The binder covers a mostly helical surface of the CRISPR system Cms protein Csm2 from Chloroflexota, where lysines and arginines surround a tyrosine and several small nonpolar residues. Every structure and outcome here is a computed prediction, and none comes from an experiment.

Target sequence: MGAVIRKRKINKGGRMSTVKEIMNADSSGKEMVTFSDAKGKELARDLKRSQIRNIFAEARKIESEWGMSSSAAMRSLNMLKPKLAYQAKRHKEVEPLRLVLVEAIDEVGNAKTEGEREQKFQRFMDLFESILAYHRFHGGN

Starting antibody Fv: VH: QVQLQESGPGLVEPSGTLSLTCAVSGGSISDDNAWTWVRQTPGTGLEWIGEIFLDKPANYNPSLKSRVTISVDKSKNQFSLKLSSVIAADTAAYYCARDSNDPGFVYYWGQGTLVTVSS VL: DIQMTQSPSSLSASVGDRVSITCRASQNDEDLLNWYQQKPGKAPKLLINAAFILQSGVPSRVSGSGSGTDFTLTISSLQSEDFATYYCQQIILHGETFGQGTKVEIK

Here is the predicted structure of the unmutated complex.
Amino acid sequence: MGAVIRKRKINKGGRMSTVKEIMNADSSGKEMVTFSDAKGKELARDLKRSQIRNIFAEARKIESEWGMSSSAAMRSLNMLKPKLAYQAKRHKEVEPLRLVLVEAIDEVGNAKTEGEREQKFQRFMDLFESILAYHRFHGGN
Amino acid sequence: QVQLQESGPGLVEPSGTLSLTCAVSGGSISDDNAWTWVRQTPGTGLEWIGEIFLDKPANYNPSLKSRVTISVDKSKNQFSLKLSSVIAADTAAYYCARDSNDPGFVYYWGQGTLVTVSS
Amino acid sequence: DIQMTQSPSSLSASVGDRVSITCRASQNDEDLLNWYQQKPGKAPKLLINAAFILQSGVPSRVSGSGSGTDFTLTISSLQSEDFATYYCQQIILHGETFGQGTKVEIK
Repeated sequence: MGAVIRKRKINKGGRMSTVKEIMNADSSGKEMVTFSDAKGKELARDLKRSQIRNIFAEARKIESEWGMSSSAAMRSLNMLKPKLAYQAKRHKEVEPLRLVLVEAIDEVGNAKTEGEREQKFQRFMDLFESILAYHRFHGGN
Repeated sequence: QVQLQESGPGLVEPSGTLSLTCAVSGGSISDDNAWTWVRQTPGTGLEWIGEIFLDKPANYNPSLKSRVTISVDKSKNQFSLKLSSVIAADTAAYYCARDSNDPGFVYYWGQGTLVTVSS
Repeated sequence: DIQMTQSPSSLSASVGDRVSITCRASQNDEDLLNWYQQKPGKAPKLLINAAFILQSGVPSRVSGSGSGTDFTLTISSLQSEDFATYYCQQIILHGETFGQGTKVEIK
């Protein structure tokens, strides 16, 4: 009863969950996979494998840092936002990925407890990894 | 340590072209950074002029875009600013800066050079 | 084209005072806003990157807050070295806009 019902983003073939919904609700991961399939296909047109892998490598460094100091990792995660904007400024094809990642990072930062924040950070990593996989599946190069 | 130094004529006649060069030392213009121009007047404060990545078209402040060109000279490790059809309002201190790609939008500023538009 | 409205244009304060400076952007640009300090004869010094990321060497009494179109720089206990002019800068993908500045003067 206390769940907030949010208007979904609509594609021609039906409704699709927002990044916020994926980060906060999607307990089964079904919405994440559906979203990542569509986003990976969109990105595969212009975004190169090396570009998305280089960005993902930054996320992996943050994940590794989280195990040692969650506060330092959270600072590094927040710093990813200007890094992504800078890369999109140089390479327009990064922008659709940047919009997804920034929204997900904001949801991690909105967590009220450290436990919730760690859970949402894992959701961020899962989402990004799912997009990376579908980008590759849809022939991104 | 990277250092940036502006140079060029300090006096430009109205309707002429303001032309400045920023020499980069202690680092390479070929690094993956945005090479940036900003100006400042007491009346209008700081105003971003534009930026350029190596081998990419420059991005310009829309208010200046019709009159401004930023370019890179890789062989001299320099980048430059040209502002055409200058008027008195273009009198300002001009700074070059390196907008660092790590983490992004962190400027390393030159020393600034005053350019006066007067006959 | 983003318009930045910074207020106040100047303020007088004493050492130990809490001061706040605000910037309002005409468009929401995902919290990509910087704060600078500038002293006479010097280039601007970055204090805060992306609304709230404090730069190395900046004292903890300086903080940034806000989101969307409304942003605040706060100095919780003003020190003598804090008397300067402060600028905000909004960043968008193909342009950047500075606020007009706030001069913080000794009372």

H: marks the binder's heavy chain and L: its light chain, each numbered sequentially; unprefixed residues belong to the target. At the start, the heavy loops gather around Y86, K89 and R90, while the light loops reach from R75 to R98. Each candidate is built on, and compared with, the working design, the best so far.

## Candidate 1: heavy CDR3

With H:D99->E and H:P103->L, the design is far inferior by the score. H:D99 originally rests against Y86 and shares a backbone hydrogen bond with it, while H:P103 touches M79 and K83. The candidate cannot be placed reliably, so its contacts are unknown. A longer acid and the loss of proline's rigidity could each disturb the loop.

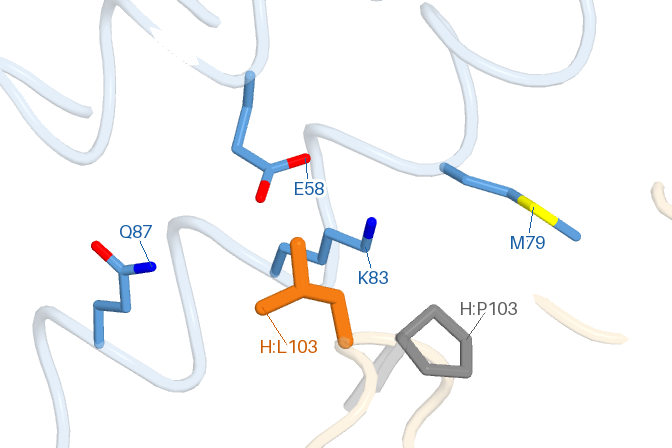
H:P103->L overlaid on the earlier pose near E58, M79, K83 and Q87, with the old side chain gray, the new one orange and target residues blue. Throughout, dashed lines are the polar contacts of just the one model drawn; the text follows the consensus of the predictions, so the two can differ.

## Candidate 2: charge changes

The calculation strongly disfavors H:E51->Q, H:K56->D and L:L93->K together. In the working design, H:E51 forms a salt bridge with K89, H:K56 grazes R90 and H91, and L:L93 lies against A88, K89 and E95. No dependable pose emerges. Removing K89's acidic partner while bringing another lysine alongside it is plausibly costly.

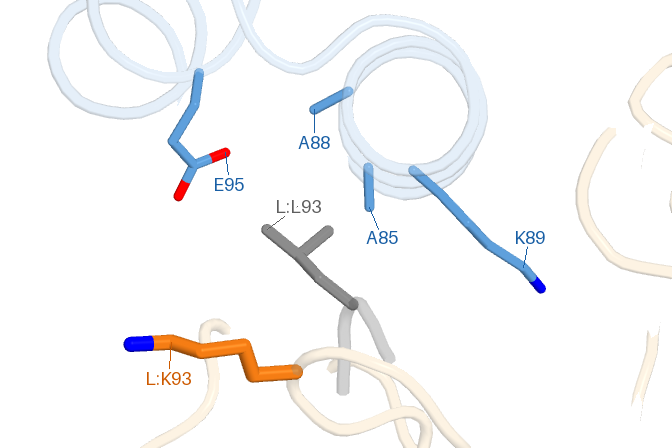
L:L93->K superimposed on the earlier pose, with A85, A88, K89 and E95.

## Candidate 3: smaller side chains

H:N33->S, H:F53->L and L:L93->G give a much inferior score. H:N33 only brushes Y86, but the H:F53 ring covers Y86, K89 and R90, and L:L93 meets K89 too. The new arrangement is uncertain; stripping away nonpolar surface around K89 may explain the drop.

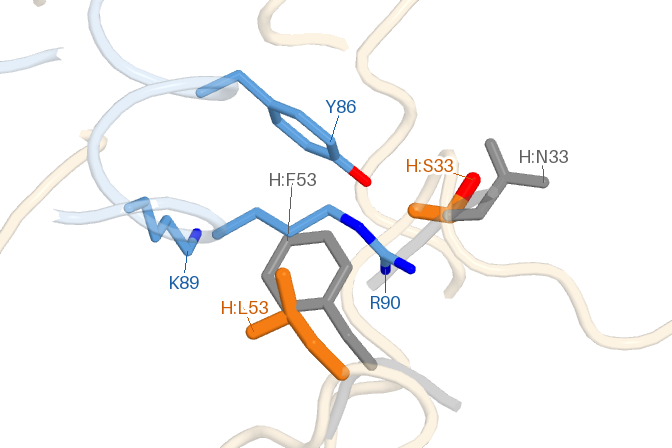
H:F53->L and H:N33->S placed on the earlier pose beside Y86, K89 and R90.

## Candidate 4: heavy CDR3 near Y86

The pair H:S100->N and H:G104->E is heavily disfavored by the calculation. Both original residues skim Y86, and H:G104 also skims P82. With no trustworthy pose, the cause stays open, though glutamate may not fit the space or backbone shape that glycine allows.

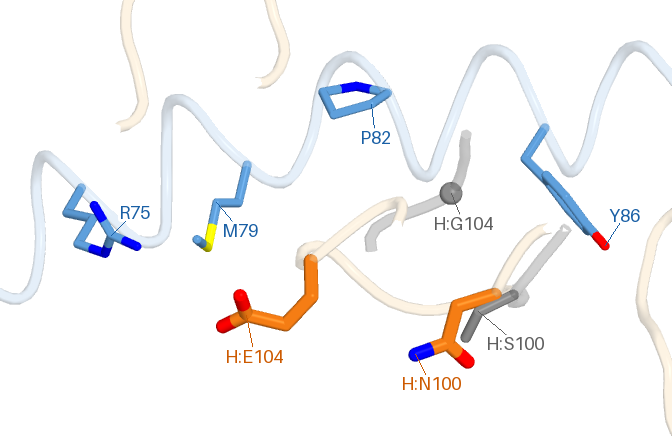
H:G104->E and H:S100->N overlaid on the earlier pose, with R75, M79, P82 and Y86.

## Candidate 5: heavy CDR1 and light CDR3

Combining H:A34->L with L:L93->P proves superior by the score. The leucine at H:34 keeps alanine's contact and backbone hydrogen bond with Y86 and reaches on to K89 and R90, whose long carbon stems suit a nonpolar neighbor. L:P93 retains A88 and E95 and exchanges K89 for R98. Elsewhere, H:K56 gains a hydrogen bond to H91, while H:P103 loses its backbone bond to K83. Neither swap can take sole credit, and both enter the working design.

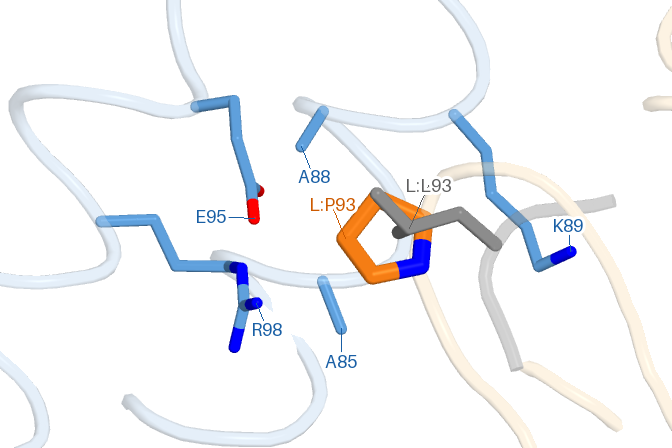
L:L93->P among A85, A88, K89, E95 and R98.

## Candidate 6: swaps in three loops

H:N101->G, L:D29->I and L:G95->S are favored by the calculation. H:101 gives up its hydrogen bond and most of its contact with Y86, L:95 loses a backbone hydrogen bond to K89, and L:29 has no lasting target contact either way. These local changes do not explain the gain. It may come from the loops resettling, since H:D32 acquires a salt bridge with R90 and L:L32 meets A85. All three swaps carry forward.

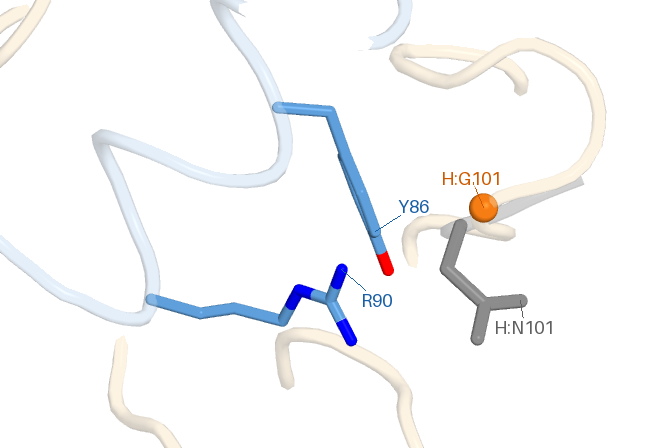
H:N101->G shown with Y86 and R90.

## Candidate 7: light CDR1 and CDR3

The score rates L:E30->P, L:P93->L and L:S95->G as inferior. Proline at L:30 abolishes the salt bridge with R98. Leucine at L:93 touches A88 and E95, where proline reaches A85, A88, K89 and R98. Glycine restores the backbone hydrogen bond to K89, but that apparently cannot offset the losses around R98. The working design stands.

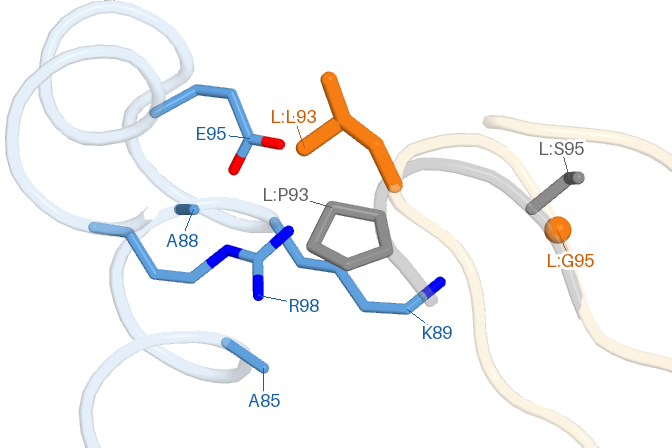
L:P93->L and L:S95->G near A85, A88, K89, E95 and R98.

## Candidate 8: heavy CDR1 and CDR3

A design superior by the score results from H:N33->Y and H:D99->T. Tyrosine, like asparagine before it, only grazes Y86. Threonine stays against Y86 but drops aspartate's backbone hydrogen bond; H:L34 also loses its bond to Y86, while H:D32 gains one. A neutral, partly nonpolar side chain may suit the aromatic ring better than an acid, although the swaps are not separated here. This becomes the working design.

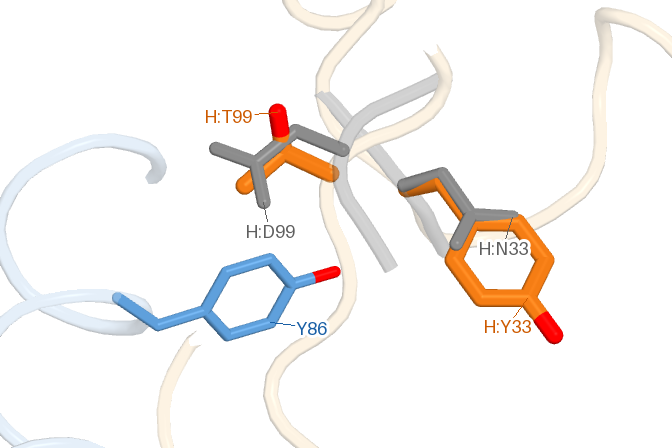
H:D99->T and H:N33->Y beside Y86.

## Candidate 9: two reversions

Reverting with H:T99->D and L:P93->L is disfavored by the calculation. Aspartate recovers its backbone hydrogen bond to Y86. Leucine makes a backbone bond to K89 but abandons proline's contacts with A85, A88, E95 and R98. H:K56 also loses its links to H91 and E93. As in candidate 7, restored hydrogen bonds do not seem to repay lost contacts elsewhere.

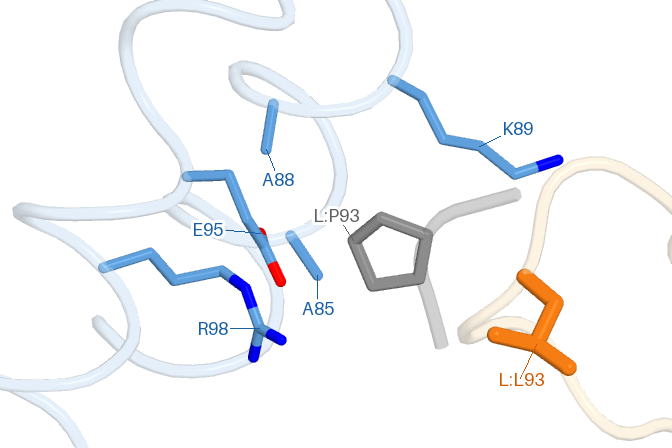
L:P93->L with A85, A88, K89, E95 and R98.

## Candidate 10: across the light chain

L:E30->L, L:F52->H and L:I91->N leave the design far inferior by the score. The L:E30 salt bridge with R98 disappears, as do the L:F52 contact with N78 and the faint touches of L:I91 on P82, A85 and K89. None of the replacements engages the target steadily, and L:A50 leaves P82, suggesting a broadly loosened light chain.

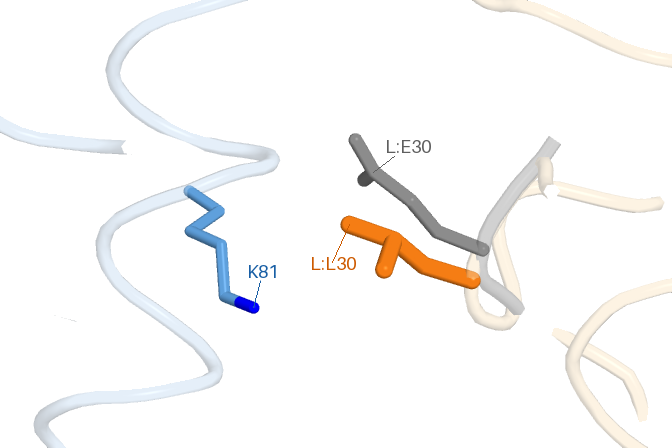
L:E30->L near K81, with the old binder superimposed on the new pose.

## Candidate 11: larger nonpolar residues

Together, H:L34->W and L:P93->I are strongly disfavored by the calculation. Tryptophan keeps Y86 and R90 and adds a backbone hydrogen bond to Y86, but loses K89. Isoleucine holds none of proline's contacts with A85, A88, E95 and R98. H:F53 and H:K56 also let go of H91. Shape seems to matter more here than added nonpolar bulk.

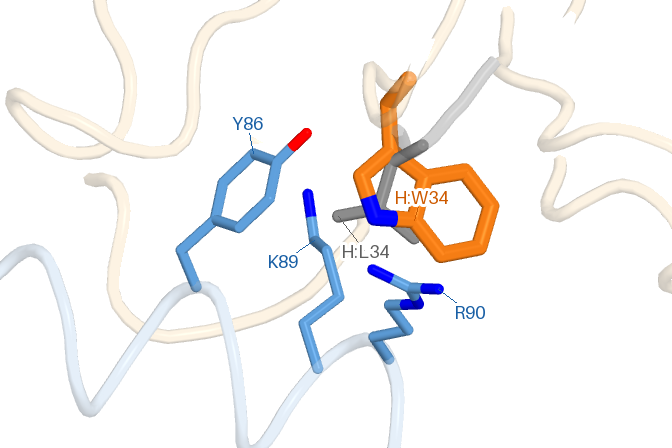
H:L34->W alongside Y86, K89 and R90.

## Candidate 12: aromatic and acidic swaps

By the score, H:Y33->F, H:S100->D and H:D102->F are greatly inferior. The binder adopts a different pose, in which H:33 and H:100 lose their light touch on Y86. Whereas H:D102 merely brushes K83, phenylalanine nestles among N54, I55, E58, L80, K83, L84 and Q87. This new patch may come at the expense of the established interface.

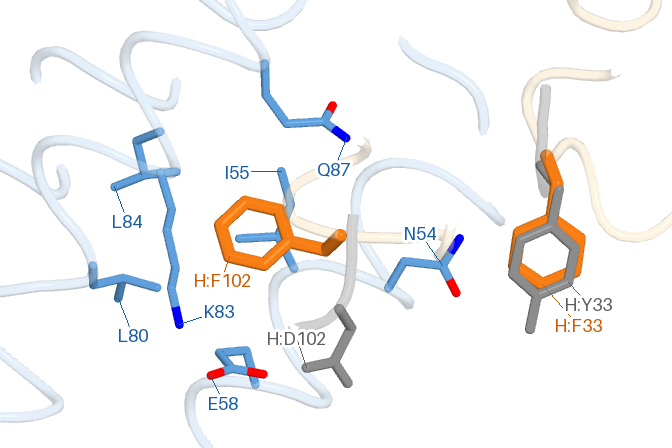
H:D102->F and H:Y33->F with N54, I55, E58, L80, K83, L84 and Q87, the old binder overlaid on the new pose.

## Candidate 13: trimming both chains

The calculation disfavors H:F53->G with L:I91->A by a wide margin. The swaps remove the ring lying against R90 and H91 and shorten a side chain that skims P82, A85 and K89. No reliable placement is found. Candidate 3 also loses this ring and fares similarly, which points to H:F53 without isolating it.

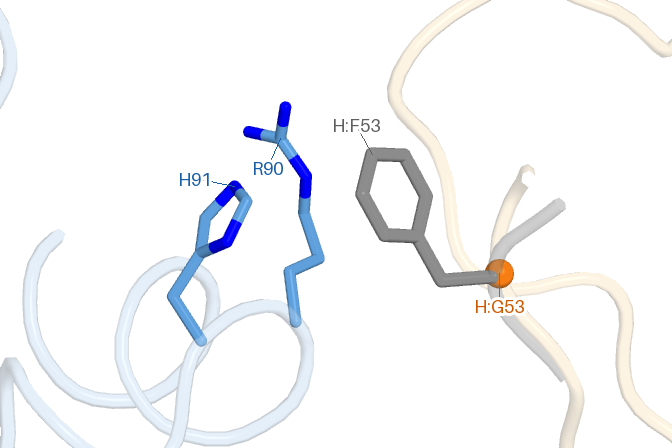
H:F53->G laid over the earlier pose, next to R90 and H91.

## Candidate 14: acidic side chains

H:S100->D and L:D31->E leave the score essentially unchanged. H:100 still just grazes Y86. Glutamate at L:31, like aspartate, pairs with K81 while sitting near the similarly charged D106, so both attraction and likely repulsion persist. This also suggests that H:S100->D alone does not account for candidate 12. Neither swap is kept.

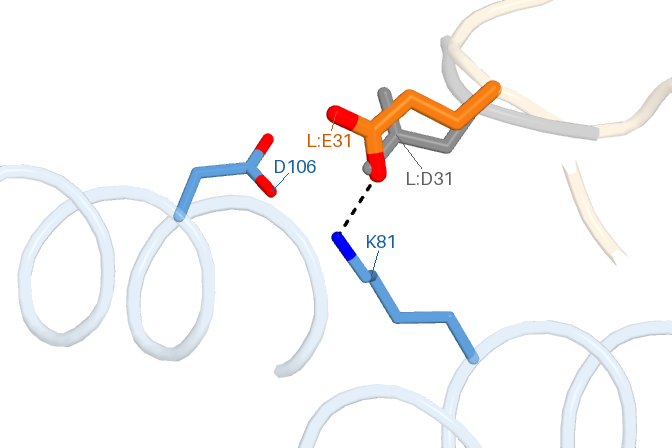
L:D31->E with K81 and D106.

## The resulting design

Candidate 8 is the best overall, far superior to the start by the score, with a confidently predicted interface. It carries H:N33->Y, H:A34->L, H:D99->T, H:N101->G, L:D29->I, L:L93->P and L:G95->S.

Final sequence: VH: QVQLQESGPGLVEPSGTLSLTCAVSGGSISDDYLWTWVRQTPGTGLEWIGEIFLDKPANYNPSLKSRVTISVDKSKNQFSLKLSSVIAADTAAYYCARTSGDPGFVYYWGQGTLVTVSS VL: DIQMTQSPSSLSASVGDRVSITCRASQNIEDLLNWYQQKPGKAPKLLINAAFILQSGVPSRVSGSGSGTDFTLTISSLQSEDFATYYCQQIIPHSETFGQGTKVEIK

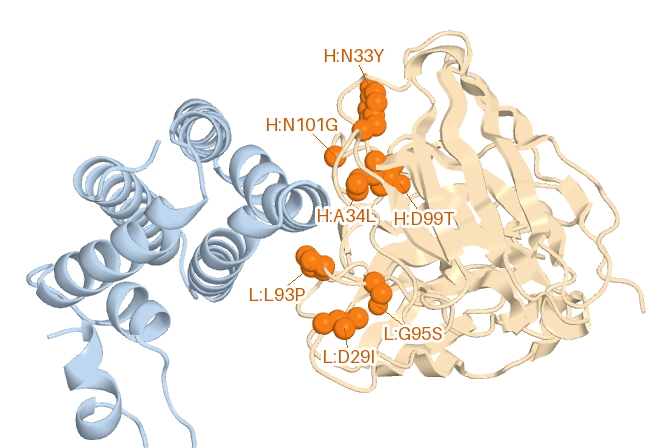
The final complex, with the target pale blue, the binder pale orange and side chains that differ from the start as orange spheres.

## What the target wants

The predictions favor nonpolar cover over Y86, K89, R90 and H91: a medium-sized leucine at H:34, aromatic rings at H:53 and H:105, and a neutral threonine at H:99. They favor compact proline at L:93 against A85, A88, E95 and R98, with L:F52 and L:I53 extending the interface toward N78.

Around this core, the favored design matches charges. H:E51 and L:E96 pair with K89, H:D32 with R90, L:E30 with R98, L:D31 with K81, and H:K56 with E93.

Because swaps always come in groups, individual preferences remain inferences. The predictions argue against removing the H:53 ring or the acids at H:51 and L:30, replacing L:P93 with leucine or isoleucine, and adding bulk at H:102 or H:104 or tryptophan at H:34. They also give little reason to trade close-fitting side chains for extra backbone hydrogen bonds.